# Shaping a minibinder against transcription factor E

The target is transcription factor E from Haloarcula marismortui, or a portion of it: MAFEELLEDPVIQKYLHELVGPKGMPVAAAPPDGEVTDEELAEELGLELNDVRRALFILYENDLATYRRLRDEDSGWLTYLWTFQYEKIPEQLQEEMHRLLDGLEERREYERENEFYLCEHCGIRFEFGEAMEFGFECPECGNQVETMENTRLVTAMENRLEELRDELNADVDVEA

The starting design is a 91-residue minibinder: NEFHRRRLRRLVKRAKELNREIIRIAREGSSEEDEREISRLARQYLRTLMKIEELVEESGDEDVEREYEQKDPELNALFSEIWDAIMRFRQ

The site is mostly helical. Target residues F57, I58 and Y60 offer hydrophobic surface among the polar and charged K23, N50, R53, R54 and E61, while nearby strands add Y67, R69, Y80 and W82. The binder meets them with its second and third helices.

All structures and binding effects here are computed, not measured.

## 1. What does W83Y do?

In the binder's third helix, W83 rests against target R53 and W82. Changing it to tyrosine is expected to reduce affinity.

Y83 keeps both neighbours and adds hydrogen bonds to target D38 and W82. These apparently do not make up for losing tryptophan's broad ring, and the starting design stays.

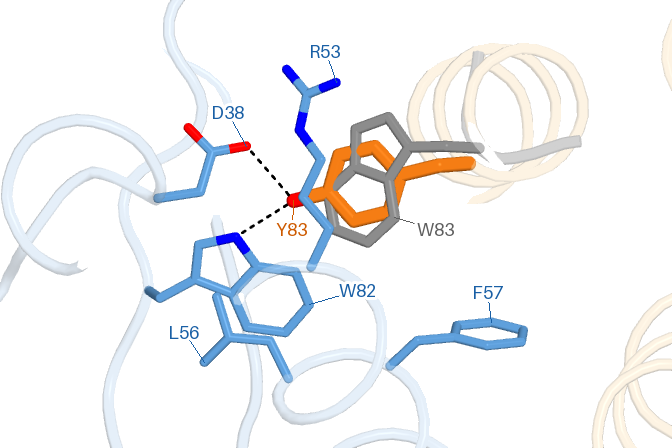
W83Y near target D38, R53 and W82, with the old side chain in gray, the new one in orange and target residues in blue. Each close-up shows one of several predicted models, with close polar atoms joined by dashes; some don't hold up in repeat predictions, and the text doesn't count them.

## 2. How does N76R fare?

Binder N76, also in helix 3, hydrogen-bonds to target N50. Arginine here is expected to reduce affinity relative to the start.

R76 forms salt bridges with target E48 and D51, but keeps only a backbone hydrogen bond to N50. It also brings positive charge close to target K23, which may offset the new attractions.

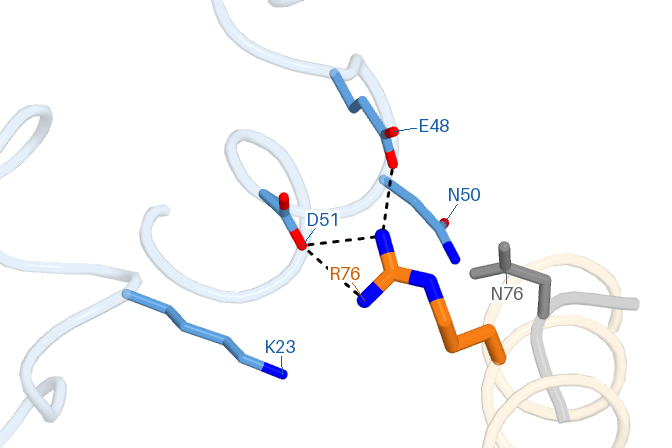
N76R among target K23, E48, N50 and D51.

## 3. What comes of W83Y + M87I + Q91D?

Binder W83 touches target R53 and W82, while M87, a turn further along, lies against target Y67, Y80 and W82. The binder's last residue, Q91, only grazes target R69 and Y80. Together, the substitutions are expected to reduce affinity sharply.

The binder can no longer be placed reliably, so there are no new contacts to read. Trimming two neighbouring anchors may undo the packing against the target's strands, though no single substitution can be blamed for the size of the drop.

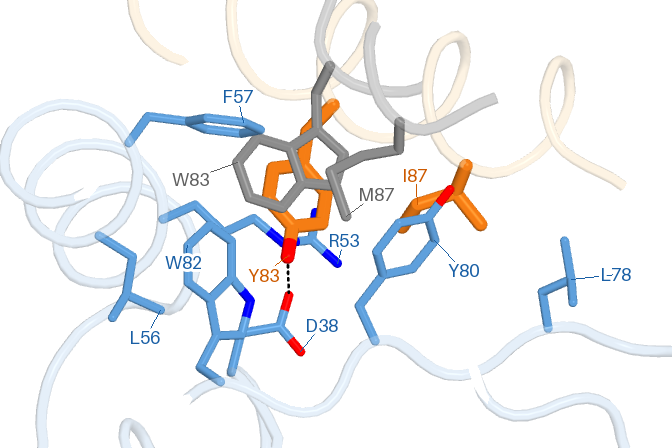
W83Y and M87I with target R53, F57, Y80 and W82.

## 4. What happens with Q91W?

This trial puts a large ring at the binder's tail, where Q91 brushes target R69 and Y80. It is expected to reduce affinity slightly.

W91 leans on target R69 and L78 and makes a backbone hydrogen bond to R69. Elsewhere, binder N76 loses a hydrogen bond to target N50, but the contacts do not clearly explain the small decline.

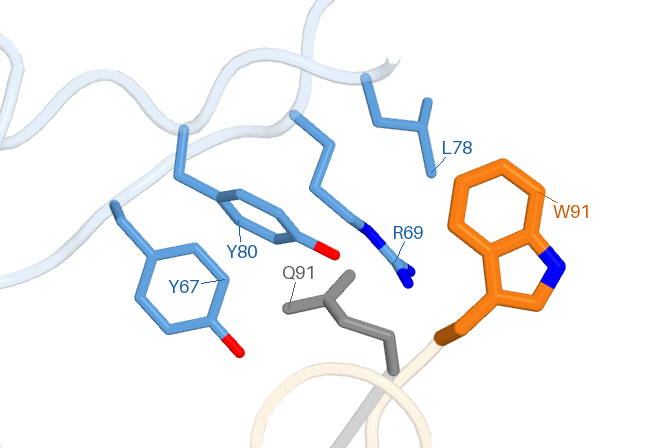
Q91W beside target Y67, R69, L78 and Y80.

## 5. What is the effect of N76L?

Leucine is about the size of binder N76 but lacks the amide that bonds to target N50. The swap is expected to reduce affinity greatly.

No dependable bound arrangement emerges. A likely reason is that a greasy side chain leaves this polar patch without a partner. The start is still the best design so far.

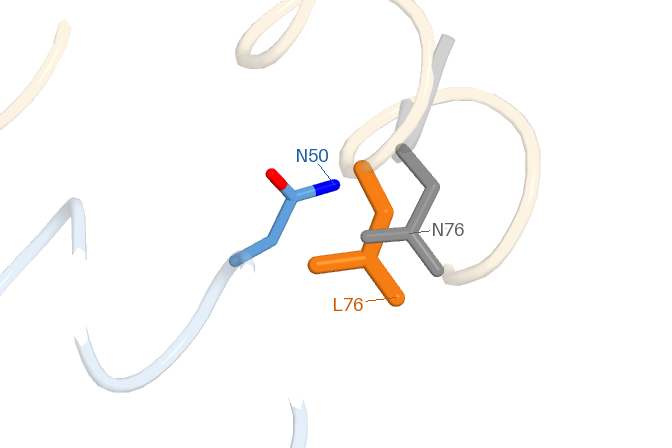
N76L next to target N50.

## 6. Where does R90L lead?

Near the end of helix 3, binder R90 lies against target Y60 and forms a salt bridge with E61. Leucine in its place is expected to enhance affinity.

L90 gives up the salt bridge and contacts both target F57 and Y60, suggesting that hydrophobic packing can stand in for the charge pair. New hydrogen bonds from binder W83 to target D38 and binder D84 to target Y80 may also help. R90L is carried forward.

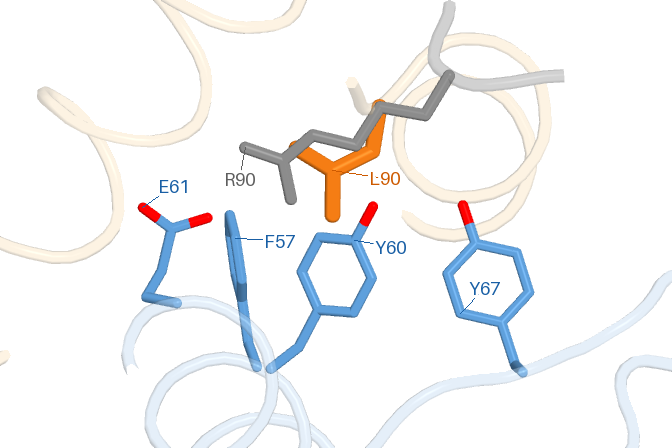
R90L with target F57, Y60, E61 and Y67.

## 7. What does N76Q change?

In the best design so far, binder N76 has a backbone hydrogen bond to target N50. Glutamine, the same amide on a longer stalk, is expected to reduce affinity.

Q76 keeps that bond and adds another to N50, but binder L46 parts from target I58, and binder D84 from target Y80. The extra length may nudge the helices out of place. N76 stays.

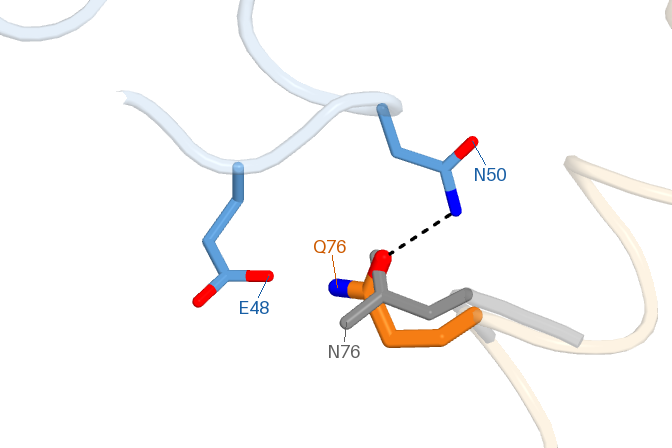
N76Q near target E48 and N50.

## 8. How does M87W play out?

Binder M87 nestles among target Y67, Y80 and W82, with backbone hydrogen bonds to Y67 and R69. Tryptophan is expected to reduce affinity by a wide margin.

W87 still touches target Y67 and W82 but loses Y80 and the backbone bonds. Flexible methionine probably fits between these aromatics in a way that a rigid double ring cannot.

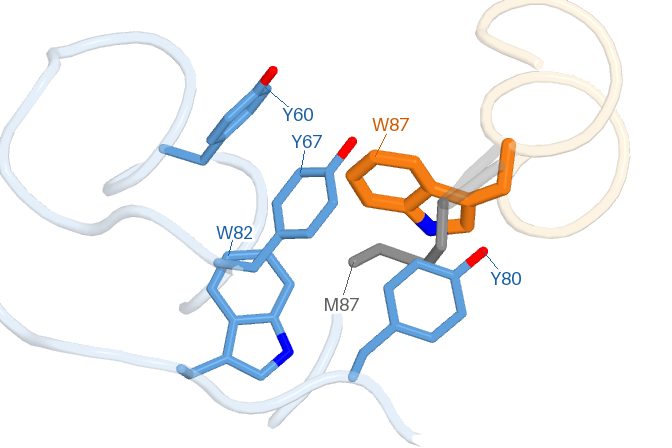
M87W among target Y60, Y67, Y80 and W82.

## 9. What follows from E53D + I82L + L90R?

Binder E53, in helix 2, hardly reaches target K23 and R54. In helix 3, I82 has no steady partner, while L90 touches target F57 and Y60. The combination is expected to enhance affinity.

D53 forms salt bridges with both basic residues, L82 reaches target F57, and the restored R90 pairs with target E61 again. Better charge pairing and fuller coverage of F57 plausibly contribute, although the credit cannot be divided. All three substitutions are carried forward.

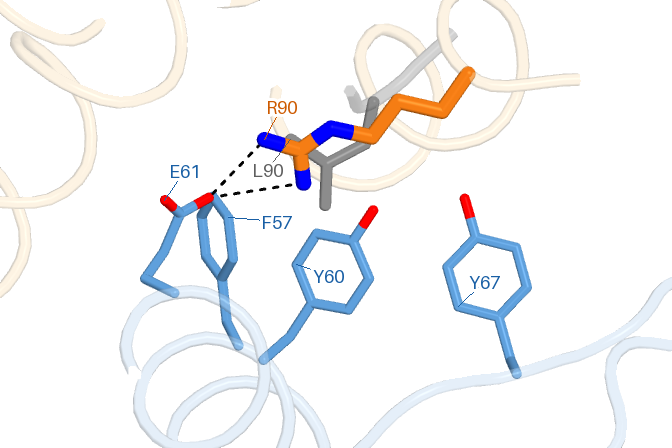
L90R beside target F57, Y60, E61 and Y67.

## 10. What about R90I?

Binder R90 now contacts target Y60 and E61 and has a backbone hydrogen bond to R69. Isoleucine is expected to reduce affinity substantially.

I90 merely skims target Y60 and Y67, and binder F79 and L82 lose touch with target F57. Since leucine does well here in trial 6, lost charge alone is an unlikely explanation. Isoleucine's branch next to the backbone may fit poorly, though the two trials also start from different designs.

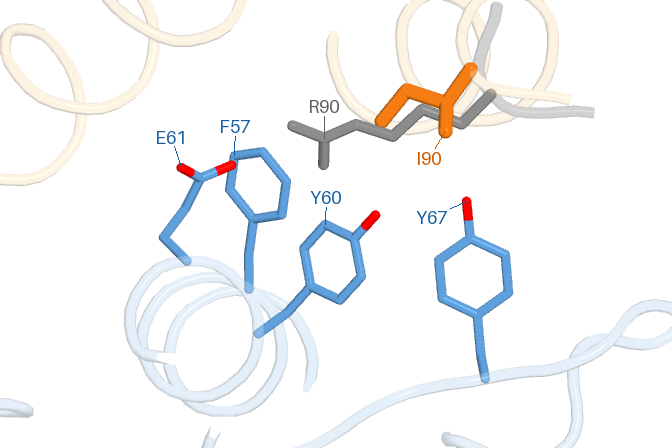
R90I with target F57, Y60, E61 and Y67.

## 11. How does the design respond to F79S?

From helix 3, binder F79 spreads across target N50, R53, R54 and F57. Shrinking it to serine is expected to reduce affinity severely.

The prediction no longer settles on a trustworthy complex. The ring probably acts as a central anchor, covering F57 and the hydrocarbon stems of the arginines as a small polar group cannot.

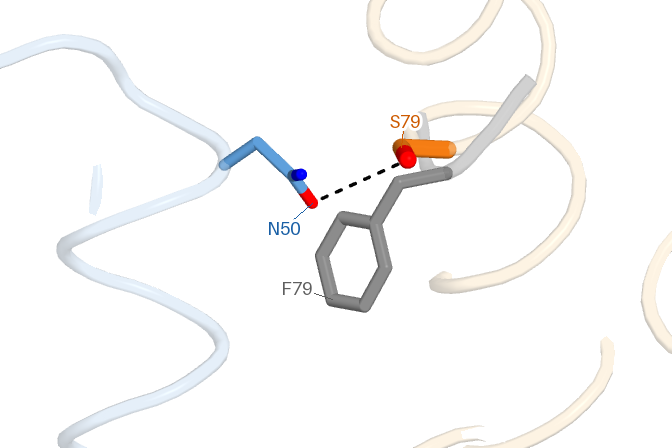
F79S near target N50, with the old binder overlaid on the new pose.

## 12. What do L46D + D53E + W83F do together?

Binder L46, in helix 2, sits against target F57 and I58. Binder D53 pairs with target K23 and R54, and binder W83 touches target R53 and W82. This set is expected to reduce affinity greatly.

E53 keeps the salt bridges and F83 keeps its packing partners. D46 gains a salt bridge to target R54 but leaves F57, as does binder F79. Putting a charge on hydrophobic surface may be costly, but the smaller ring at 83 or longer acid at 53 could share the blame.

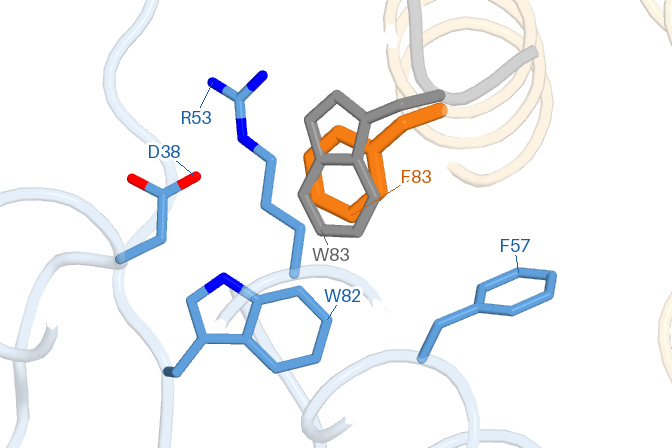
W83F with target D38, R53, F57 and W82.

## 13. What results from F79D?

Aspartate offers negative charge where binder F79 meets target N50, R53, R54 and F57. It is expected to reduce affinity steeply.

D79 touches target L49 instead and forms no salt bridge with either arginine. As with serine, losing the ring seems to unseat the binder.

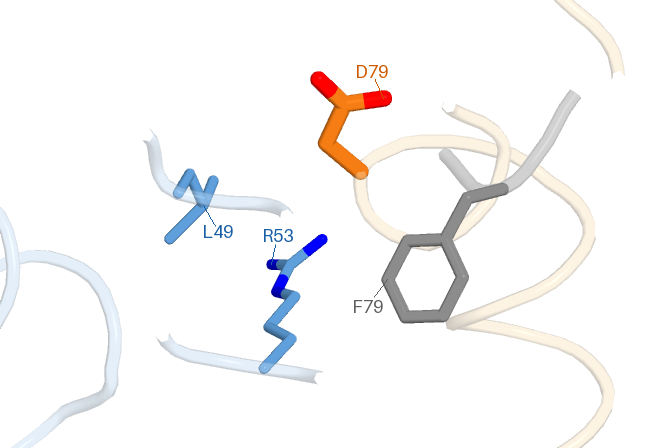
F79D near target L49 and R53, with the old binder superimposed on the new pose.

## 14. How does S80Q turn out?

Binder S80, one turn from N76, also hydrogen-bonds to target N50. Lengthening it to glutamine is expected to reduce affinity.

Q80 makes only glancing contact with target N50 and R53, and binder N76 loses a hydrogen bond to N50 too. The spacing here probably suits a short side chain. The trial 9 variant remains the best design so far.

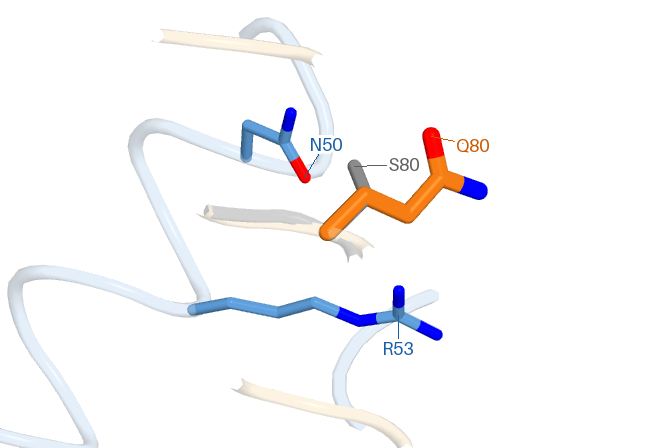
S80Q by target N50 and R53, with the old binder overlaid on the new pose.

## 15. What does A42L do?

In helix 2, binder A42 touches target F57 with its lone methyl group. Leucine is expected to enhance affinity slightly.

L42 reaches both target F57 and E61, and binder W83 now meets F57 as well. The larger side chain likely fills spare room beside that ring. A42L is carried forward.

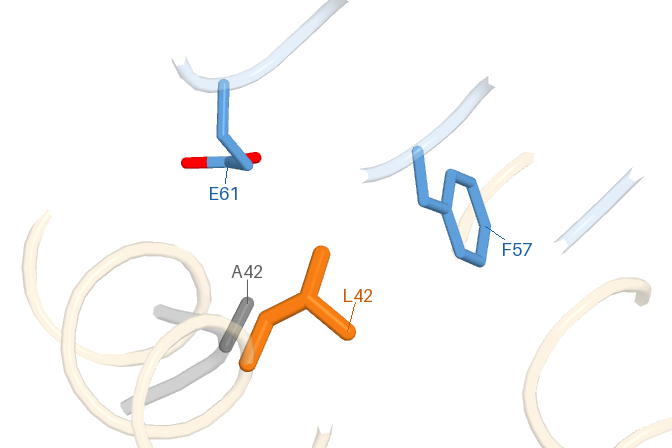
A42L beside target F57 and E61.

## 16. What comes of I23T + E54F + I86V?

Binder I23 in helix 1 and E54 in helix 2 have no lasting contact with the target, while I86 in helix 3 rests on target F57. Changing all three is expected to leave affinity about the same.

T23 stays out of the interface, F54 lies against target G21 and P22, and V86 still touches F57. The effects may be small or may cancel, and none of the substitutions is kept.

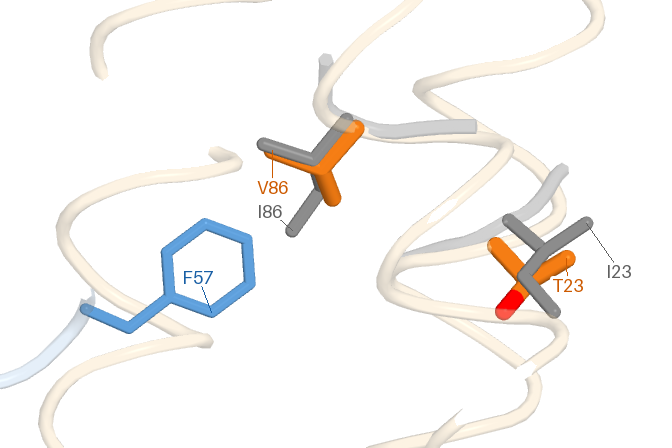
I86V and I23T, shown with target F57.

## 17. How does E54F fare alone?

This trial changes only binder E54, which lacks a steady target partner. Affinity is expected to remain essentially unchanged.

F54 touches target P22, while binder L82 loses target F57 and binder M87 loses target W82. A gain at the rim may be balanced by losses nearer the centre, and E54 stays.

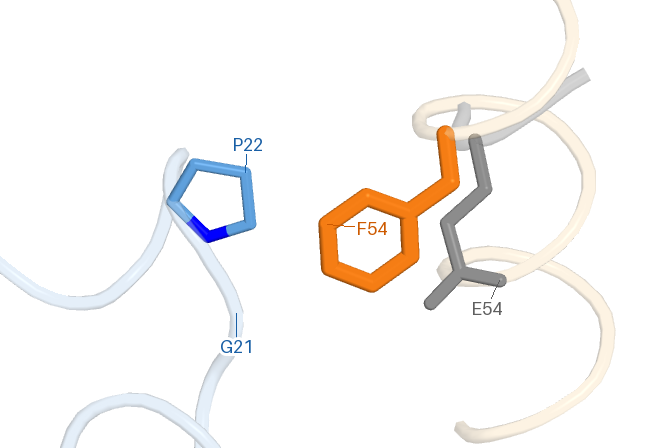
E54F near target G21 and P22.

## The design and its target

The best design overall comes from trial 15. It differs from the start by A42L + E53D + I82L, which together are expected to enhance affinity greatly, and its interface is predicted with confidence.

Its sequence is: NEFHRRRLRRLVKRAKELNREIIRIAREGSSEEDEREISRLLRQYLRTLMKIDELVEESGDEDVEREYEQKDPELNALFSELWDAIMRFRQ

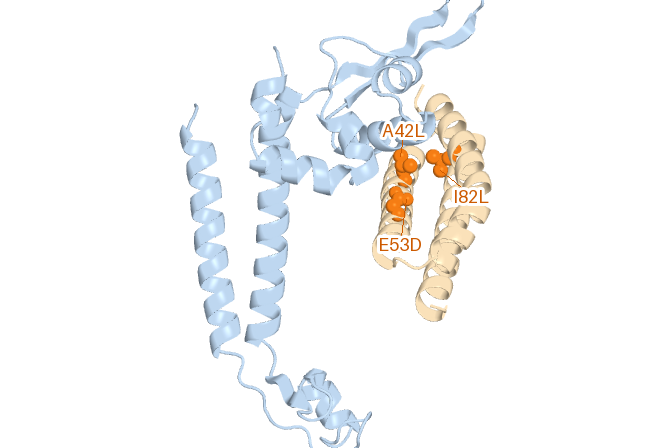
The whole final complex, with the target in pale blue, the binder in pale orange and side chains that differ from the start as orange spheres.

The predictions favor surrounding target F57 with hydrophobic side chains: binder L42, L46, F79, L82, W83, I86 and M87. Shape matters within that group, with an aromatic ring preferred at 79, tryptophan at 83 and flexible methionine at 87 against the target's strands.

Around this core, they favor polar residues of suitable length. Binder N76 and S80 hydrogen-bond to target N50, binder D53 pairs with target K23 and R54, and binder S39, R43 and R90 engage target E61. Leucine can also serve at 90, at least in the starting design.

The predictions argue against small polar or acidic residues at binder position 79, tryptophan at 87, isoleucine at 90, longer side chains at 76 or 80, and leucine at 76. An acid at 46 is suspect too, though it is never tried alone. Extra hydrogen bonds, salt bridges or rim contacts do not by themselves promise higher predicted affinity when existing contacts give way.